A surface made largely of loops poses an awkward chemical problem for a binder, because greasy side chains, hydroxyl groups, charges and exposed backbone lie close together and each needs a different partner. The site considered here, on an LppP/LprE family lipoprotein from Mycobacteriaceae, was such a surface, and the binder was a nanobody. Nothing was measured in the laboratory; all structures and effects on binding were a model's predictions.

The target had the sequence MSEVDVAVAGLERLREDLEWRVSEAGGPTVAGVSWAHAIVPEGTVSTPDHVLLFCDGRFVGTATAEPRPYTRVVAASGDTVTVEYRWIVGDEPLAAPAGSGKVRYQVTADGVTPLNPPPWSETELS

The nanobody started as DVQLVESGGGLVQPGGSLRLSCAASESSLSIDDMAWYRQGPGEQRELVAVIDIFGFEMYADSVKGRFTISRDNAKNMVYLLMSNLRPEDTAVYYCNRGTNDPWGQGTQVTVSS

The two are predicted to dock like this:
Amino acid sequence: MSEVDVAVAGLERLREDLEWRVSEAGGPTVAGVSWAHAIVPEGTVSTPDHVLLFCDGRFVGTATAEPRPYTRVVAASGDTVTVEYRWIVGDEPLAAPAGSGKVRYQVTADGVTPLNPPPWSETELS
Amino acid sequence: DVQLVESGGGLVQPGGSLRLSCAASESSLSIDDMAWYRQGPGEQRELVAVIDIFGFEMYADSVKGRFTISRDNAKNMVYLLMSNLRPEDTAVYYCNRGTNDPWGQGTQVTVSS
Repeated sequence: MSEVDVAVAGLERLREDLEWRVSEAGGPTVAGVSWAHAIVPEGTVSTPDHVLLFCDGRFVGTATAEPRPYTRVVAASGDTVTVEYRWIVGDEPLAAPAGSGKVRYQVTADGVTPLNPPPWSETELS
Repeated sequence: DVQLVESGGGLVQPGGSLRLSCAASESSLSIDDMAWYRQGPGEQRELVAVIDIFGFEMYADSVKGRFTISRDNAKNMVYLLMSNLRPEDTAVYYCNRGTNDPWGQGTQVTVSS
């Protein structure tokens, strides 16, 4: 079982009967940074996803503490991974959210550090 | 196309509660995400809550902690339980699958002292 598979299996499940699966992965960069995008199989566009981050093959954390829908890795270079997040603004279709923003994450052996504030409000959780 | 009928609206005082219902007459909703939207006077329609096929709930910041979306697939129903209502919640409320389906008539919620 790969280090990625072990890390994914260790994620808190959204529901006990729903396993995370890697949909896409990338890296390593020249700085040894890699990533994995985890989804729930058979989910919808509204089902939350996770991004797992690795330094020199070791899992160091997820991009966000809680999973989010509309999450996509768009770049990885050096010690930085860029994640695009989308969200619904009005009454547009759920498959075509109008909101968009990116967060850059510095990934080191010590963990994951966002380099800019999240484009959504952290207080959405109550 | 799925025909959806909203009900359960009414006039309520601030701090009050209402439960809205969303019914489909011809099609099963069990394989769709379901959402509630609202449109206040002079405003654009906005998303209030989403429930996915697995039962995961997501809410707009303005209603988080006060509203609860739920589904009962056996009854082919979706609900919005609204608590601690405020005048700002006054709107016509709509349910939809979040697709290009036609909007229903909605159900009016009026929060006034």

Residues were numbered sequentially along each chain, without an antibody numbering scheme. In the starting model, the nanobody's CDR1 and CDR2 loops met the target around Leu14 to Leu18 and Val40 to Pro48, while its framework and CDR3 lay against the stretch from Ile88 to Leu94. Each step altered the running best, initially this design, and was judged against it.

The first step was Phe54Leu, in CDR2. The phenylalanine lay against the target's Leu18, Val40, Glu42, Gly43 and Thr47, with a backbone hydrogen bond to Arg15. The variant was inferior by the score. Leucine kept that bond but no longer reached Val40 or Thr47, and a backbone bond from the binder's Leu47 to the target's Gly90 also disappeared. The smaller side chain probably covered too little of a patch that suited a broad, flat ring.

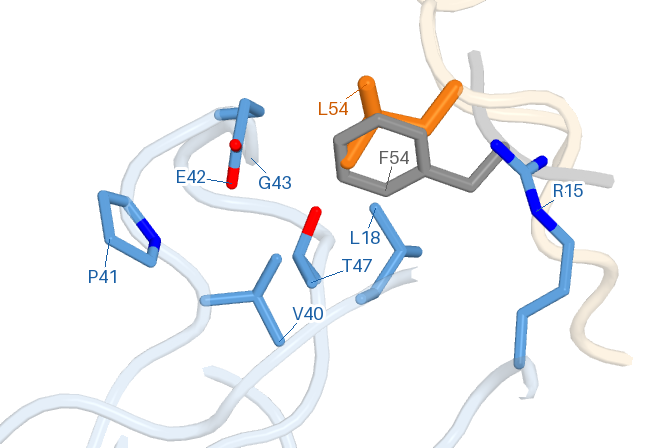
Phe54Leu, with the old side chain in gray, the new one in orange and target residues, including Arg15, Leu18, Val40 and Thr47, in blue. In every panel, a dashed line is a polar contact in that particular model; the description keeps to bonds found in a majority of the models.

The second step combined Ile53Leu and Phe56Lys in CDR2, where the isoleucine rested on the target's Thr44 and the phenylalanine on Leu14 and Pro48. By the score, the pair was far inferior, and the model could not place it on the target with confidence. Putting a charge against two nonpolar residues was a plausible cause, although the altered branching at position 53 could also have contributed.

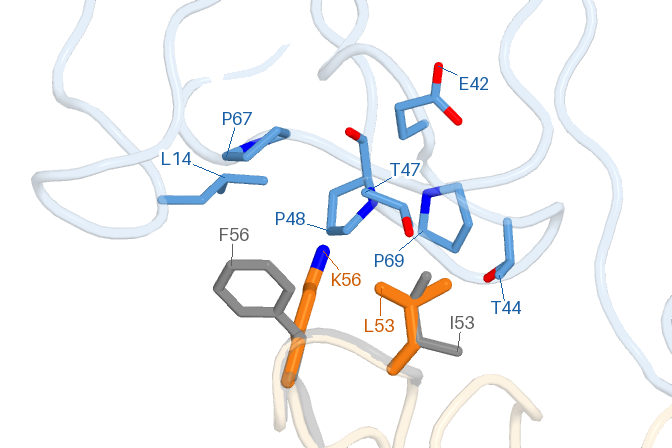
Ile53Leu and Phe56Lys, laid onto the earlier design's pose, near the target's Leu14, Thr44 and Pro48.

Next came Gly98Asp, in CDR3, at a glycine whose backbone was hydrogen-bonded to that of the target's Leu94. This design proved far inferior by the score. The aspartate touched Leu94, but the bond was gone. Glycine permits close approaches and backbone angles that other residues resist, and adding a side chain may have denied it either advantage.

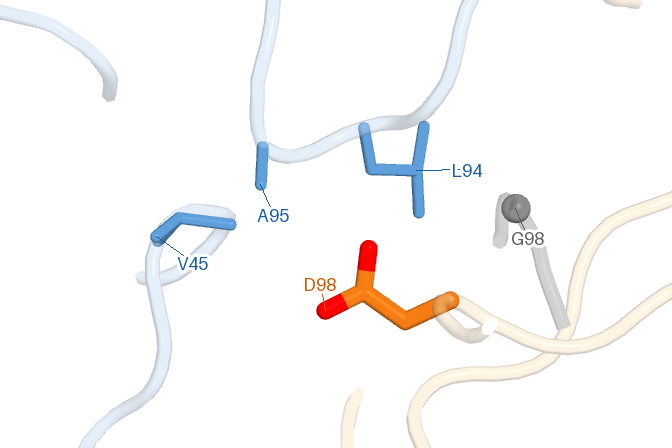
Gly98Asp beside the target's Val45, Leu94 and Ala95.

The fourth step, Gly98Phe, put an aromatic ring at the same backbone contact with the target's Leu94. It too was far inferior by the score, and no reliable binding arrangement emerged. Since a charged and a hydrophobic replacement had both fared badly, the likely difficulty was having a sizeable side chain there at all.

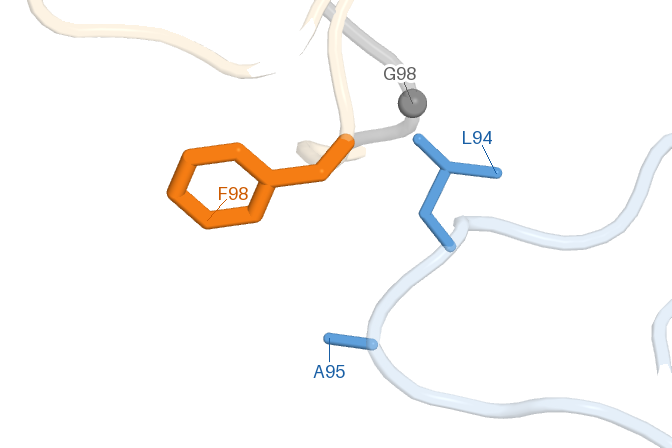
Gly98Phe beside the target's Leu94 and Ala95.

The fifth step joined Asp33Pro in CDR1 with Ile53Phe. The aspartate made hydrogen bonds to the target's Thr44 and Ser46, and the isoleucine leaned on the same threonine. The outcome was far inferior by the score, with the position of the binder left uncertain. Proline could not replace the carboxylate's bonds, and phenylalanine may have crowded the loop, but the two effects could not be separated.

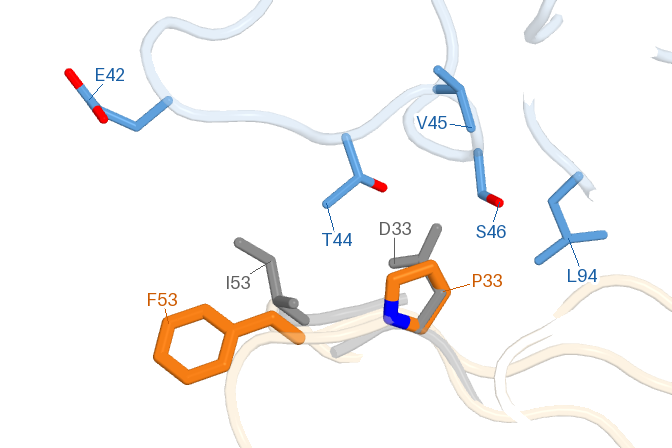
Asp33Pro and Ile53Phe, laid onto the earlier design's pose, near the target's Thr44, Val45 and Ser46.

In the sixth step, Met58Ser shortened a CDR2 side chain that lay on the target's Ser46 and Pro69. The two designs were about level by the score, and the running best was retained. Serine gave up both contacts and touched the target's Leu125 instead. Either the methionine contributed little or the new contact made up for it.

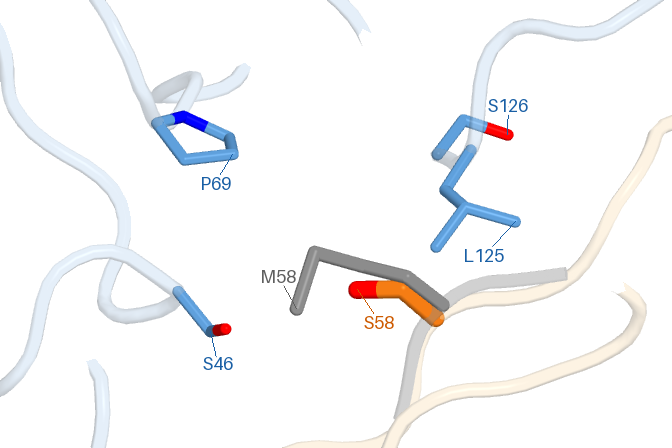
Met58Ser among the target's Ser46, Pro69, Leu125 and Ser126.

The seventh step, Ile53Gly, removed the side chain that rested on the target's Thr44. The result was inferior by the score. Glycine only grazed the threonine. The binder's Asp33 gained a contact with the target's Leu94, but Val50 lost its own, and the bond from the binder's Leu47 to the target's Gly90 vanished. These scattered effects suggested that the isoleucine helped to seat the whole nanobody.

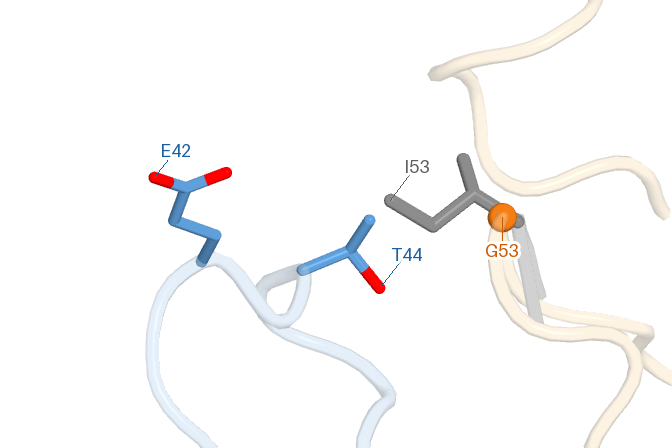
Ile53Gly near the target's Glu42 and Thr44.

The eighth step paired Ile53Phe with Met58Ser, replacing the residues that touched the target's Thr44 and its Ser46 and Pro69, respectively. This combination was far inferior by the score and yielded no dependable model of the complex. Because Met58Ser alone had been about neutral, suspicion fell on the phenylalanine. Position 53 seemed to need a side chain of moderate size, with a ring too bulky and glycine too small.

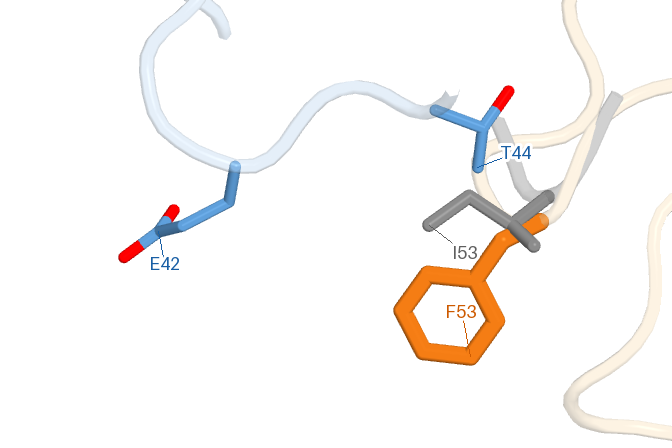
Ile53Phe near the target's Glu42 and Thr44.

The ninth step made Leu29Ile in CDR1 and Glu57Thr in CDR2. Neither original residue was in regular contact with the target. The variant was superior by the score and became the running best, carrying both changes forward. The new residues also made no lasting contact, so the interface offered no explanation. Two β-branched side chains might have steadied the loops, or shedding a negative charge might have helped against an acidic target, but neither change could be credited alone.

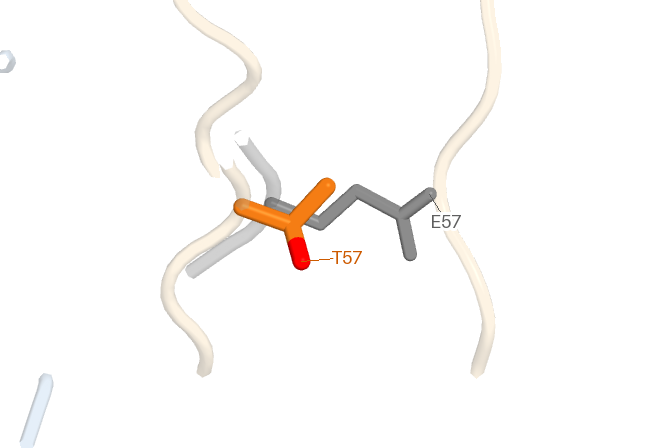
Glu57Thr, with no target residue close enough to be drawn.

The tenth step, Asp32Asn, neutralized a CDR1 residue that had no persistent partner on the target. By the score it was inferior. Asparagine found no partner either, and the only gain, a contact between the binder's Met58 and the target's Ser46, did not account for the result. Removing negative charge was evidently not a general remedy.

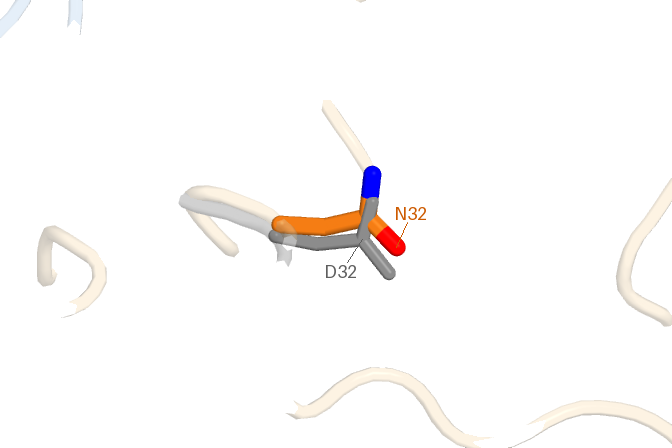
Asp32Asn, with no target residue close enough to be drawn.

Phe56Ile followed, exchanging the ring that lay on the target's Leu14 and Pro48 for a branched aliphatic group. This design was superior by the score and took over as the running best. Isoleucine kept both contacts. With the same partners before and after, the advantage presumably lay in the fit, a compact hydrophobic side chain settling more comfortably between the leucine and the proline.

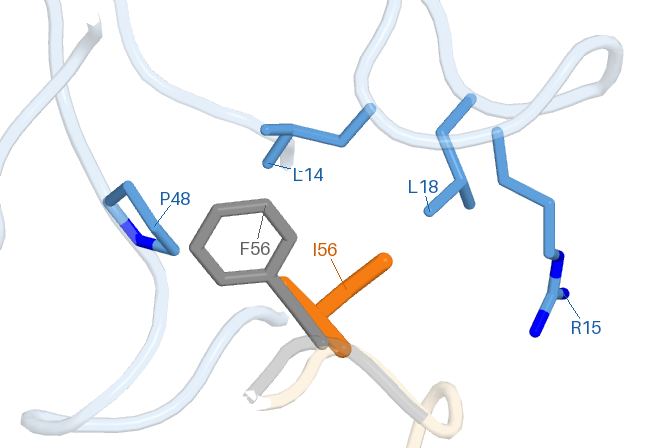
Phe56Ile among the target's Leu14, Arg15, Leu18 and Pro48.

The twelfth step was Tyr59Pro, in CDR2. In the running best, the tyrosine's backbone made a hydrogen bond with that of Ser126, the target's C-terminal residue. The variant was roughly equal by the score and was not kept. Proline, which has no amide hydrogen to donate, lost touch with the target, and the binder's Leu47, Val50 and Met58 all lost contact with the target's Leu125. That so much could go at so little cost suggested that the target's tail added little to predicted binding.

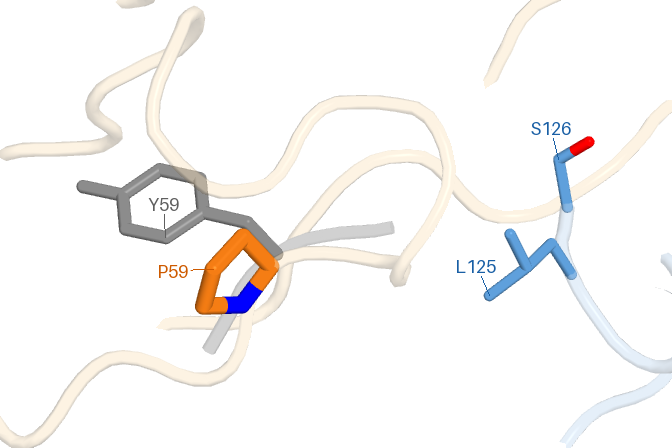
Tyr59Pro near the target's Leu125 and Ser126.

In the thirteenth step, Ile31Gly stripped the side chain from a CDR1 residue that made no consistent contact with the target. It emerged superior by the score and was adopted as the running best. The glycine also stayed clear of the target, leaving the gain unexplained by contacts. It may have let the loop take a more favorable shape near the binder's Asp33.

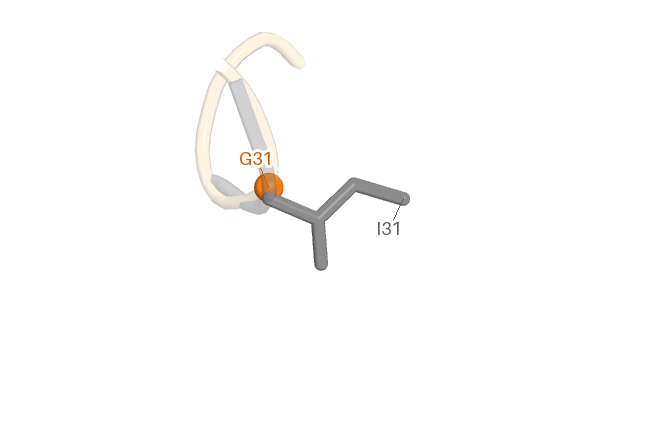
Ile31Gly, with no target residue close enough to be drawn.

The fourteenth step restored two starting residues through Ile29Leu and Ile56Phe. Ile29 lay away from the target, whereas Ile56 now touched its Leu14, Leu18 and Pro48. The double reversal was inferior by the score. Leu29 remained out of contact. Phenylalanine kept all three partners and added the target's Arg15, but the binder's Met58 lost its contact with Pro48. The result agreed with the earlier preference for isoleucine at 56, though position 29 may have played a part, and it showed that touching more residues need not mean fitting better.

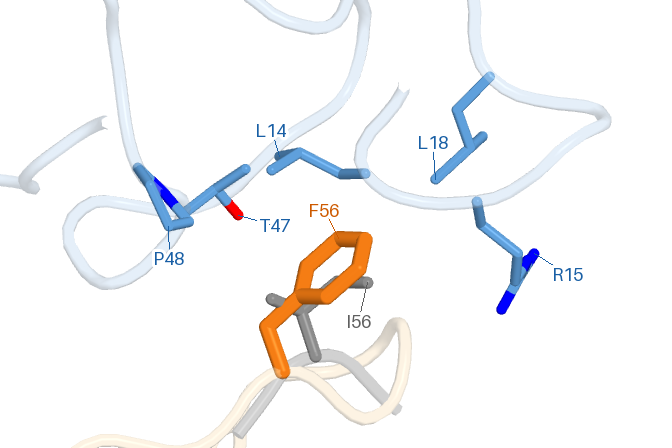
Ile56Phe among the target's Leu14, Arg15, Leu18, Thr47 and Pro48.

The fifteenth step, Ile56Met, placed an unbranched chain where isoleucine met the target's Leu14, Leu18 and Pro48. Methionine was inferior by the score. It held Leu14 and Pro48 but missed Leu18, and the neighboring Met58 again came away from Pro48. Hydrophobicity alone therefore seemed insufficient, and the short, branched shape of isoleucine probably filled the space while leaving room for its neighbor.

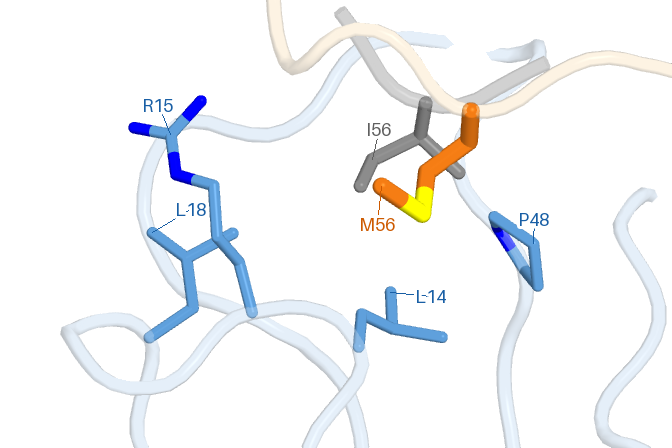
Ile56Met among the target's Leu14, Arg15, Leu18 and Pro48.

The sixteenth step, Asp52Leu, replaced a CDR2 carboxylate that was hydrogen-bonded to the target's Thr47. By the score, the variant was far inferior. Leucine lay against the target's Ser46 and Thr47 without that bond, and the binder's Ile56 lost contact with Pro48. Although similar in outline to aspartate, leucine probably covered polar groups while offering them nothing in return.

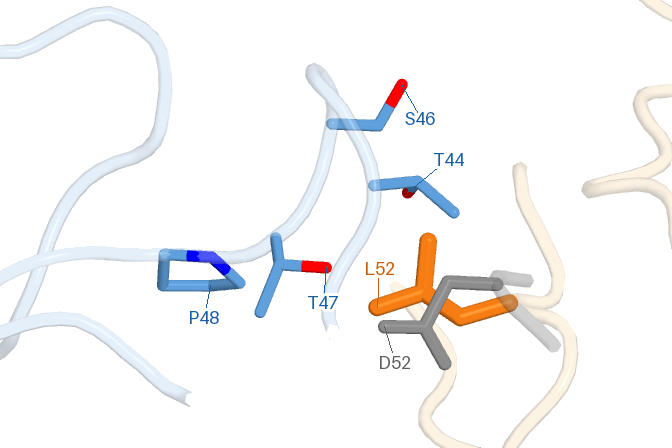
Asp52Leu beside the target's Thr44, Ser46, Thr47 and Pro48.

The seventeenth step combined Asp52His with Met58Ile, at the aspartate bonded to the target's Thr47 and the methionine then resting on Pro48 and Pro69. The pair was far inferior by the score. Histidine touched the target's Ser46 and Thr47 and bonded to the backbone of Ser46 instead, while isoleucine left the prolines for Leu125 and Ser126. Both replacements of Asp52 had thus lost the Thr47 bond, which pointed to a need for a small acceptor there, although Met58Ile may have shared the blame.

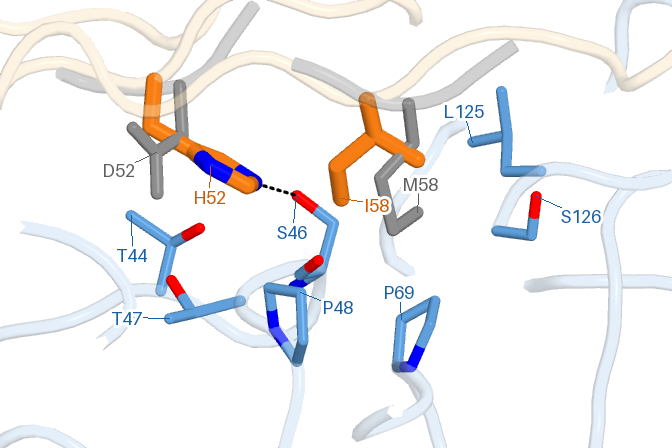
Met58Ile and Asp52His near the target's Ser46, Thr47, Pro48, Pro69, Leu125 and Ser126.

The best design overall was the one reached at the thirteenth step, carrying Leu29Ile, Ile31Gly, Phe56Ile and Glu57Thr. It was far superior to the start by the score, and its interface was predicted with confidence. Of its changed residues, only Ile56 touched the target.

Its sequence was DVQLVESGGGLVQPGGSLRLSCAASESSISGDDMAWYRQGPGEQRELVAVIDIFGITMYADSVKGRFTISRDNAKNMVYLLMSNLRPEDTAVYYCNRGTNDPWGQGTQVTVSS

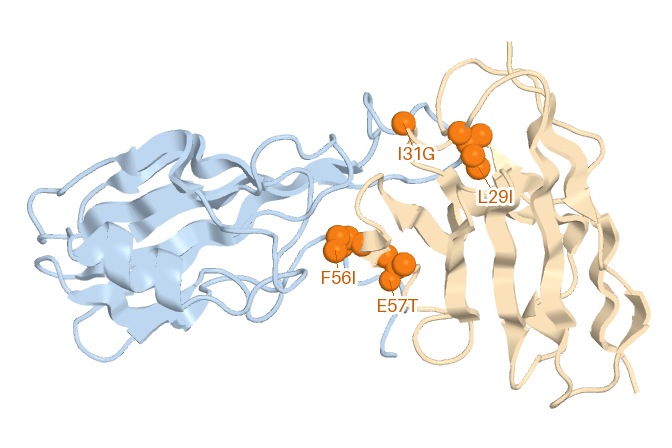
The whole final complex, with the target in pale blue, the binder in pale orange and the side chains that differ from the start as orange spheres.

The predictions favored a binder that met the polar center of this site with small hydrogen-bond acceptors and its flanks with well-fitted hydrophobic groups. In the center, the binder's Asp52 bonded to the target's Thr47, and Asp33, never changed alone, bonded to Thr44 and Ser46. Around them, the preferred residues were a medium-sized isoleucine at 53 against the target's Thr44, an aromatic ring at 54 across Leu18, Val40, Glu42 and Gly43, and a compact, branched isoleucine at 56 against Leu14, Leu18 and Pro48. Glycine at 98 preserved the backbone bond to the target's Leu94. The binder's Tyr37, Arg45 and Trp103 gathered around the target's Asp91, with the arginine forming a salt bridge, while its Leu47 and Val50 met Ile88, Gly90 and Leu94, but none of these positions was varied.

Away from the interface, the predictions preferred Gly31, Asp32 and the pairing of Ile29 with Thr57, and they tolerated serine at 58 or proline at 59. They argued against a sizeable side chain at 98, a nonpolar or larger replacement at 52, a ring or glycine at 53, a smaller aliphatic group at 54 and, less certainly, a charge at 56.